Antibody variants against an Asgard MoaD/ThiS family protein

The binder, an antibody Fv, covers a surface made of a strand, neighbouring loops and short helical stretches on a MoaD/ThiS family protein from the Asgard group. Charged side chains mix with hydrophobic ones there. All structures and binding effects below are a model's predictions, plausible but unmeasured.

Target sequence: MKIRIIGFVKKYFGFEEKEVHFEGKKRLDEILDFTDVPVNLMAVIVNEKAAKIDQEVENTDKVIITQIVAGGC

Starting design: VH: QVQLQQWGAGLLKPSETLSLTCAVYGGSFRGYYWSWIRQPPGKGLEWIGEINHSGVYQYNPSLKSRVTMSVDTSKNQFSLKVSSVTAADTAVYFCARFRTQTGSIDVWGKGTTVTVSS VL: QSVLTQPPSASGTPGQRVSISCSGSSSNIGSNNVWWYQQLPGTAPKLLIFSNDERPSGVPDRFSGSKSGTSASLAISGLRSEDEADYYCAAWVSPTQAVVFGTGTKVTVL

The predicted pose of the binder on its target:
């Protein structure tokens, strides 16, 4: 599974890009540590679709975590 | 304080499989990645890979064809296997903890010396 | 793959300042945080610096780190005989997604 983190949120994970491996289905919050991460300021995208941090994922999935762009600017 | 205790066979013949285990005491097994690093005699450190409590892993690309890591979450243990060893695999092997909050490996085991006979 | 290059040795007398360079590339230090280890003879490495310049609890403030561009530096001020050790920098490599260590520097206290 390829993981890419875009914007200011990458400081909470310690990497910009990472490839990890696992068998079967797992929740994303079993793969990444979201403890003390401001999840309300980020968007999780799995295979180009919006997802939650507890989204069930497979080893072939592509994950992007990005900052939420504030509206009204 | 988190402590890591490691064990395994220290003397191997070429083509055998290296097998090491590390147990985690005094802290959480969940919420971290657990690493193996090796250091050949008189040389620097080489990262082998990492695994977490649910079996999510990543291996050093130069070693991944021979490396298998596993976890036993009920015992707070993680293990390394390196197949088809040669003299180049002779090293001190360390287990360690990767902490995402610091983006670093912050706790190390004492090391296990592994010698592959020629 | 990329290597983090360090001088093989550095030396000083007690009370002096010693600096250790760590030279990398855009794929490692240029894109990722640097951390540093002290390895005393016959022991496991100990974390000295993380996030380029932060010290873990229990590490004396005479150890300091910095990063600029694709290079990092560890400084030891007020050098003591107990600082005689090997020192390693480390970073993630993007996009290969592996940890890389520096070549190591032996610090000798004269």
């Amino acid at each position: 599974m390829k993981i890419r983190i875009i914007g200011f949120v990458k400081k909470y994970f310690g990497f910009e890009e990472k490839e990890v491996h696992f068998e079967g289905k797992k929740r994303l919050d079993e793969i990444l540590d979201f403890t003390d991460v401001p999840v309300n300021l980020m968007a999780v995208i799995v295979n180009e679709k919006a997802a939650k941090i507890d989204q069930e994922v497979e080893n072939t999935d592509k994950v992007i975590i990005t900052q939420i762009v504030a509206g009204g600017c | 304080q988190v402590q890591l205790q490691q064990w395994g066979a220290g003397l191997l013949k070429p083509s055998e499989t290296l097998s090491l285990t590390c147990a985690v005491y005094g802290g959480s097994f969940r919420g971290y990645y657990w690493s193996w690093i090796r250091q050949p005699p008189g040389k620097g450190l080489e990262w082998i890979g990492e695994i977490n409590h649910s079996g999510v892993y990543q291996y050093n690309p130069s070693l991944k064809s021979r490396v298998t890591m596993s976890v036993d979450t009920s015992k707070n243990q993680f293990s390394l296997k390196v197949s088809s060893v040669t003299a180049a695999d002779t090293a001190v092997y360390f287990c360690a903890r990767f902490r995402t909050q610091t983006g670093s490996i912050d706790v190390w085991g004492k090391g296990t010396t592994v010698t592959v006979s020629s | 793959q990329s290597v983090l290059t360090q001088p093989p040795s550095a030396s000083g007398t007690p009370g002096q300042r010693v600096s250790i360079s760590c030279s990398g590339s855009s794929s490692n230090i240029g894109s990722n945080n640097v951390w540093w280890y002290q390895q005393l003879p016959g022991t496991a490495p100990k974390l000295l610096i993380f996030s380029n310049d932060e010290r873990p609890s229990g590490v004396p403030d005479r150890f300091s780190g910095s990063k600029s561009g694709t290079s990092a530096s560890l400084a030891i001020s007020g050098l003591r005989s107990e600082d005689e050790a090997d020192y390693y920098c480390a970073a993630w490599v993007s996009p290969t997604q592996a940890v890389v260590f520096g070549t190591g520097t032996k610090v000798t206290v004269l």

Binder residues carry HC or LC for the heavy or light chain, and unprefixed residues belong to the target. Numbering is sequential along each chain. Each trial is compared with the reference, the best design so far.

Do HC Q58N and HC Q101K make the antibody bind better?

Result: Yes, predicted binding goes up, and both replacements enter the reference. In CDR-H2, HC Q58 hydrogen-bonds to the E19 backbone, whereas the shorter asparagine only grazes K18 and E19. In CDR-H3, HC Q101K trades a hydrogen bond to D33 for faint contact with D36. Lysine may suit this acidic loop, but the contacts do not explain the gain, and neither replacement can be credited alone.

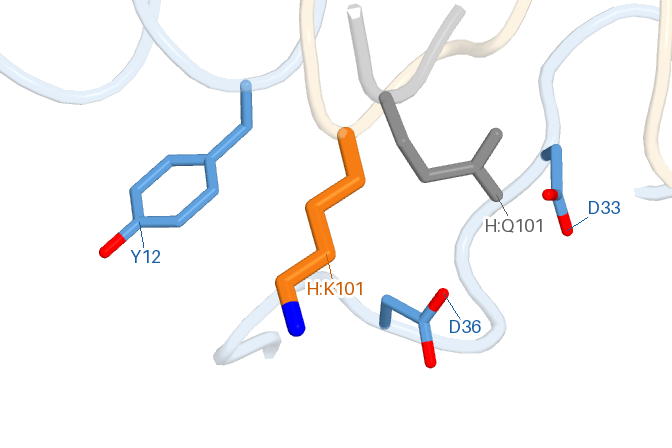
HC Q101K is shown with the old side chain gray, the new one orange, and target Y12, D33 and D36 blue. These views use one predicted model apiece and draw its polar contacts as dashes; some don't hold up in repeat predictions, and the text doesn't count them.

HC E50K with HC V56F: gain, loss, or wash?

Result: A large predicted loss, so the reference stays. HC E50 forms a salt bridge with K18, and HC V56 nestles against V20, F22, K26 and I31. The variant cannot be placed reliably on the target. Lysine may repel K18 and phenylalanine may overfill the valine's space, but their effects cannot be separated.

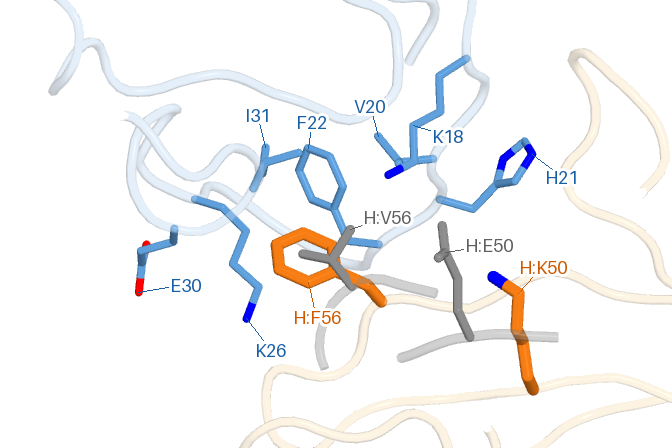
HC V56F and HC E50K are shown with target residues including K18, V20, F22 and I31.

Is a variant with HC Y57R and LC N32S worth synthesizing for tighter binding?

Result: No, it is predicted to bind far worse and is dropped. HC Y57 lies against H21 and pairs with it backbone to backbone, while LC N32 in CDR-L1 hydrogen-bonds to the E16 backbone. No dependable complex emerges, so blaming the lost aromatic ring is only an inference.

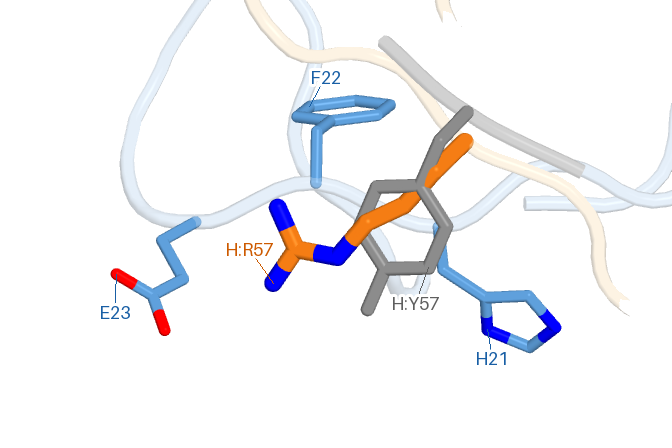
HC Y57R is shown with target H21, F22 and E23.

Do HC Y33T and HC Y57N improve binding?

Result: No, predicted binding is far worse, and neither is kept. HC Y33 in CDR-H1 rests on I31 and hydrogen-bonds to its backbone, while HC Y57 holds H21. Short polar side chains probably cannot match the tyrosines' reach and surface, though the variant's position is too uncertain to tell.

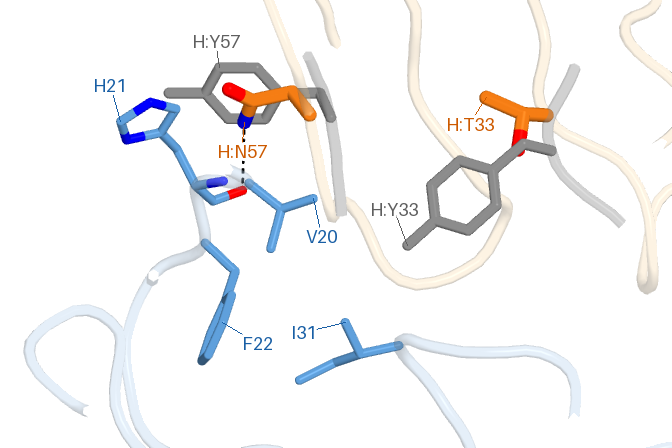
HC Y57N and HC Y33T are shown with target V20, H21, F22 and I31.

A quick check on HC V56E with HC Y57Q: gain, loss, or wash?

Result: A large computed loss, leaving the reference unchanged. The original neighbours cover H21 and the hydrophobic patch of V20, F22 and I31. Burying glutamate there would presumably be costly, and glutamine offers H21 no ring. There is no trustworthy structure to distinguish these causes.

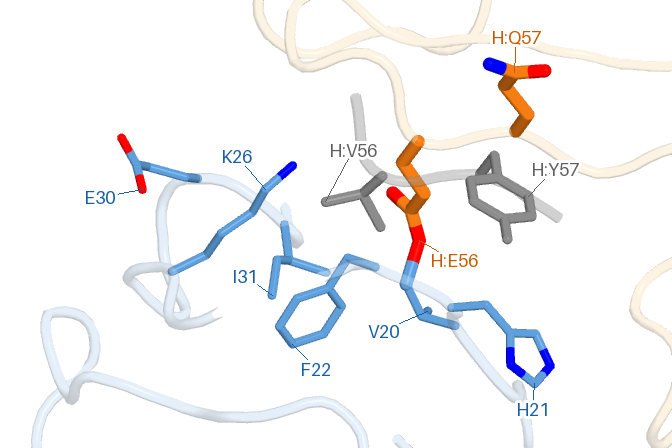
HC V56E and HC Y57Q are shown with target residues including V20, H21, F22 and I31.

Is HC F98I with LC N33D worth making for tighter binding?

Result: Probably not; predicted binding looks unchanged, and the reference stays. Neither HC F98 nor its replacement contacts the target consistently. LC N33 only brushes G14, and aspartate makes no lasting contact, so little seems at stake.

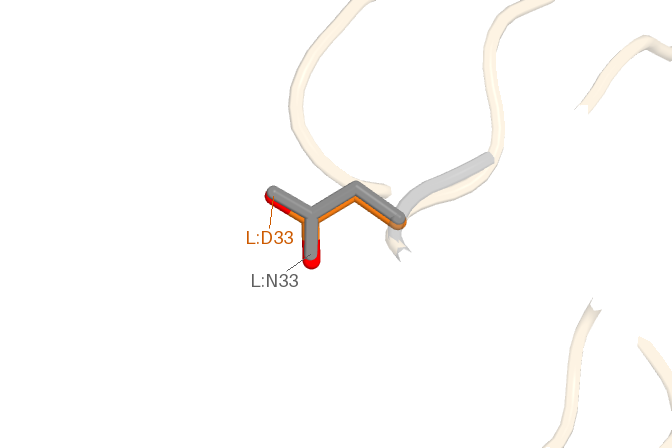
LC N33D is shown with the old binder laid onto the new pose.

Do HC G55W and LC S94N strengthen binding?

Result: Yes, modelled binding improves, and both are carried forward. HC G55 skims H21, and tryptophan extends that light contact to F22. In CDR-L3, LC S94 hydrogen-bonds to the E17 backbone, whereas asparagine just grazes E16 and E17. These faint contacts reveal neither the cause nor which replacement matters.

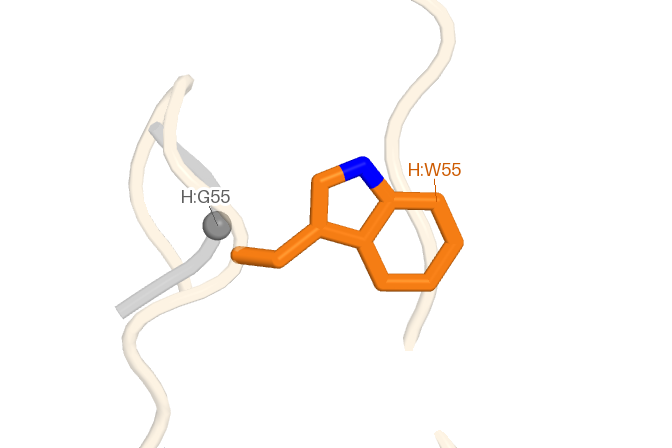
HC G55W is shown with no target residue close enough to draw.

HC Y57A by itself: gain, loss, or wash?

Result: A large predicted loss, so tyrosine stays. Alanine keeps the backbone hydrogen bond with H21 but loses the packing against it, and LC Q97 loses its bond to the E17 backbone. Backbone pairing alone thus appears insufficient. The ring probably steadies the binder on the strand, which could also account for part of the earlier losses involving HC Y57.

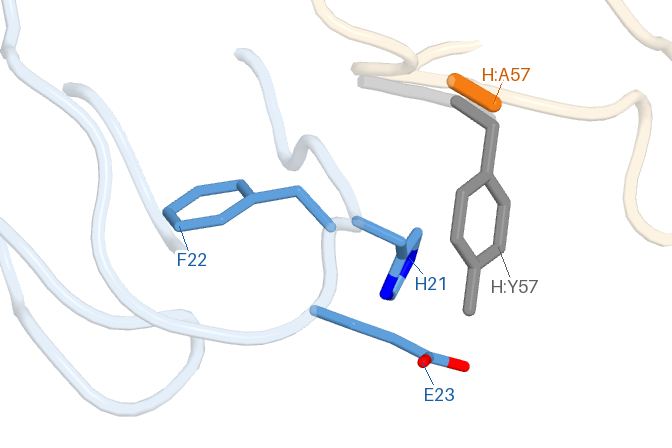
HC Y57A is shown with target H21, F22 and E23.

Would HC Y57S with LC Q97D be worth synthesizing?

Result: No, it is expected to bind far worse and is set aside. Serine, like alanine, retains only the backbone bond with H21. Aspartate shifts the contacts of LC Q97 from E17 and K18 to K18 and E19, bonding to the E19 backbone but bringing two negative charges close. New packing of LC S31 on E16 and LC N32 on F15 does not compensate. The missing ring could suffice to explain the loss, leaving the role of repulsion uncertain.

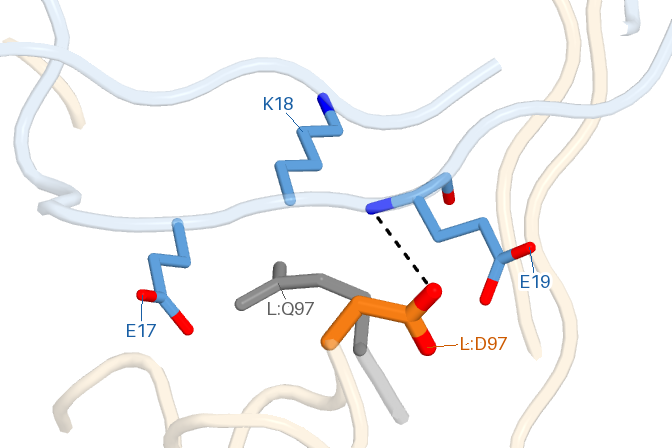
LC Q97D is shown with target E17, K18 and E19.

Does LC N32Y make the antibody bind better?

Result: No, predicted binding stays about the same, and asparagine is retained. Glancing contact moves from F15 and E16 to E17, so the ring apparently finds little to rest on. Elsewhere, HC K101 gains a hydrogen bond to the T35 backbone, and LC Q97 switches its bond from the backbone of E17 to that of E19.

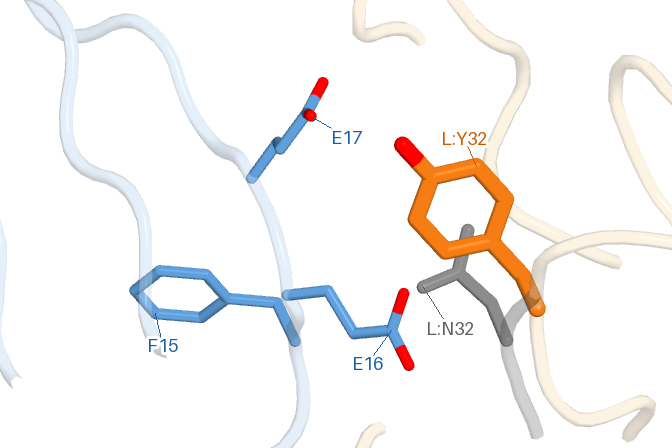
LC N32Y is shown with target F15, E16 and E17.

Is LC Q97Y a gain, a loss, or a wash?

Result: A predicted wash, so the reference stands. Glutamine lies against E17 and K18 and hydrogen-bonds to the E17 backbone. Tyrosine also bonds to E17 and extends the packing to E19, suggesting that covering more of this charged stretch brings little by itself.

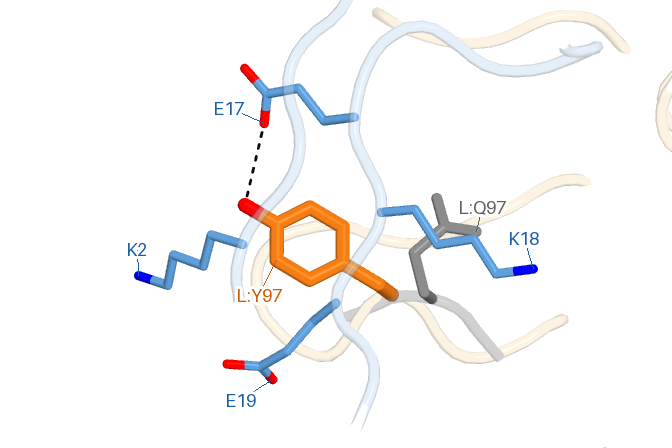
LC Q97Y is shown with target K2, E17, K18 and E19.

Is HC N58V worth making if the goal is tighter binding?

Result: Yes, likely; predicted binding improves, and valine joins the reference. Asparagine hardly reaches E19 and H21, whereas valine sits against V20, although LC Q97 stops packing against E17. A nonpolar side chain probably suits V20 better, and valine's preference for an extended backbone may help.

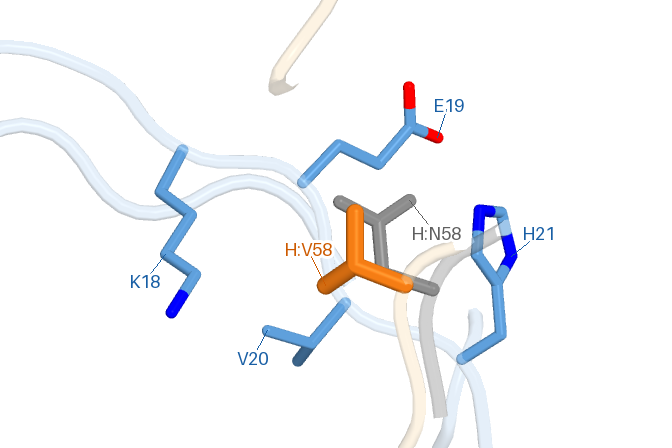
HC N58V is shown with target K18, E19, V20 and H21.

Does LC Q97G improve binding?

Result: Yes, computed binding rises greatly, and glycine is kept. Glutamine packs against K18 and E19 and hydrogen-bonds to their backbones, while glycine only skims E17 to E19. Contacts appear elsewhere, however: HC V58 meets K18, HC T100 meets D33, and the LC S31 backbone hydrogen-bonds to K10. Less bulk or greater backbone freedom may let the whole Fv settle more closely than glutamine or tyrosine allows.

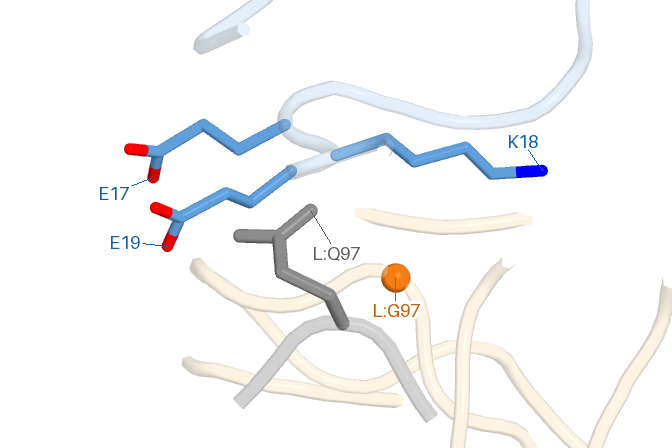
LC Q97G is shown with target E17, K18 and E19.

A quick check on HC S54K: gain, loss, or wash?

Result: A wash in the prediction, so serine stays. Both residues hydrogen-bond to K26 through their own backbone. Serine also packs against K26 and hydrogen-bonds to E30, while lysine lies along E30 and forms a salt bridge with it. The cost of dehydrating and ordering lysine may cancel that attraction.

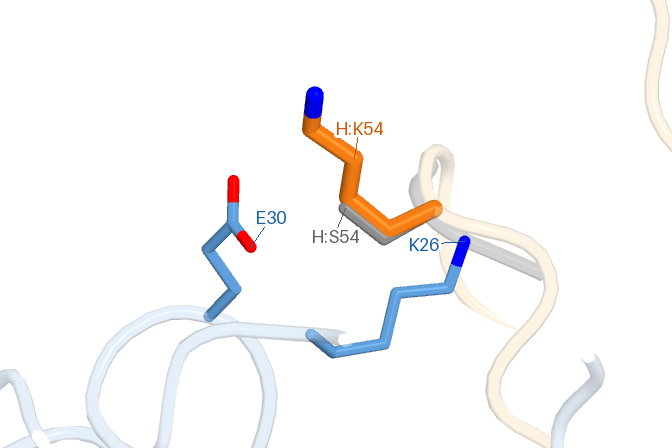
HC S54K is shown with target K26 and E30.

Does HC K101Y with LC W92V merit synthesis?

Result: Probably not; modelled binding is about level, and neither is adopted. HC K101Y moves its packing from T35 to Y12, while LC W92V leaves only light contact with G14 and F15. LC N94 gains a hydrogen bond to the E17 backbone, but HC V58 and HC T100 lose their packing against K18 and D33, respectively. Gains and losses may offset each other.

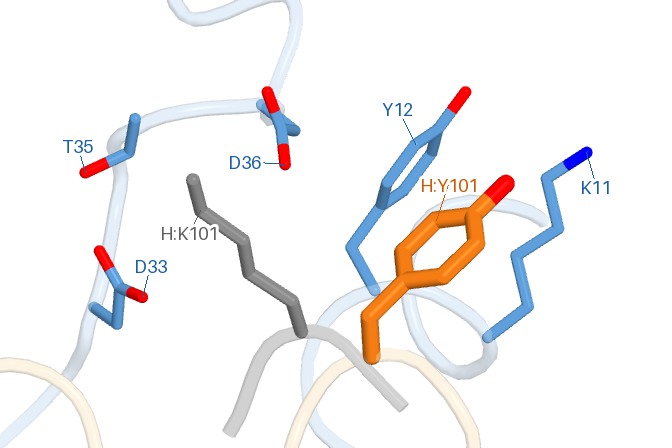
HC K101Y is shown with target K11, Y12, D33, T35 and D36.

Does LC T96S tighten binding?

Result: No, predicted binding stays about the same, and threonine remains. Both residues pair with E19 backbone to backbone, so threonine's extra methyl seems dispensable. LC P95 loses its backbone bond with K18 at no clear cost.

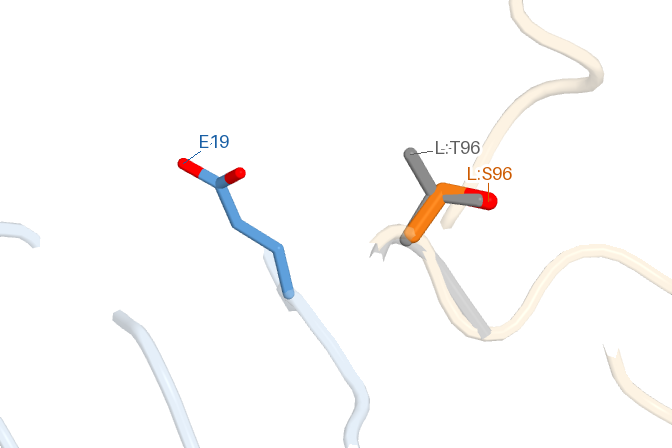
LC T96S is shown with target E19.

The best design overall carries HC G55W, HC Q58V, HC Q101K, LC S94N and LC Q97G. It is predicted to bind far better than the start, with a confidently modelled interface.

Final design: VH: QVQLQQWGAGLLKPSETLSLTCAVYGGSFRGYYWSWIRQPPGKGLEWIGEINHSWVYVYNPSLKSRVTMSVDTSKNQFSLKVSSVTAADTAVYFCARFRTKTGSIDVWGKGTTVTVSS VL: QSVLTQPPSASGTPGQRVSISCSGSSSNIGSNNVWWYQQLPGTAPKLLIFSNDERPSGVPDRFSGSKSGTSASLAISGLRSEDEADYYCAAWVNPTGAVVFGTGTKVTVL

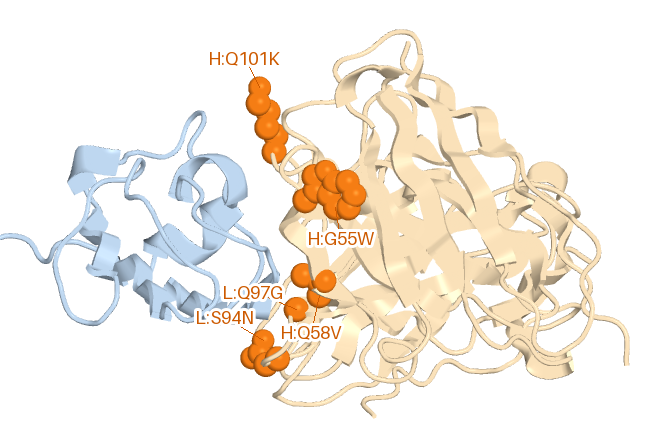
The final complex is shown with the target pale blue, the binder pale orange, and side chains that differ from the start as orange spheres.

The predictions favor a binder that follows the target's strand with backbone hydrogen bonds, from LC P95 and LC T96 at K18 and E19 to HC Y57 at H21. They favor an aromatic ring at HC 57, a compact hydrophobic side chain at HC 58 and glycine at LC 97. On the less direct evidence of paired replacements, they also favor keeping HC V56 on the hydrophobic patch, acidic HC E50 opposite K18 and HC Y33 against I31. HC 54, LC 32 and LC 96 each tolerate an alternative without predicted benefit.

The clearest thing to avoid is removing the HC Y57 ring. Bulk or charge at HC 56, a positive charge facing K18 and a negative one beside E19 are also suspect, though none is tested alone.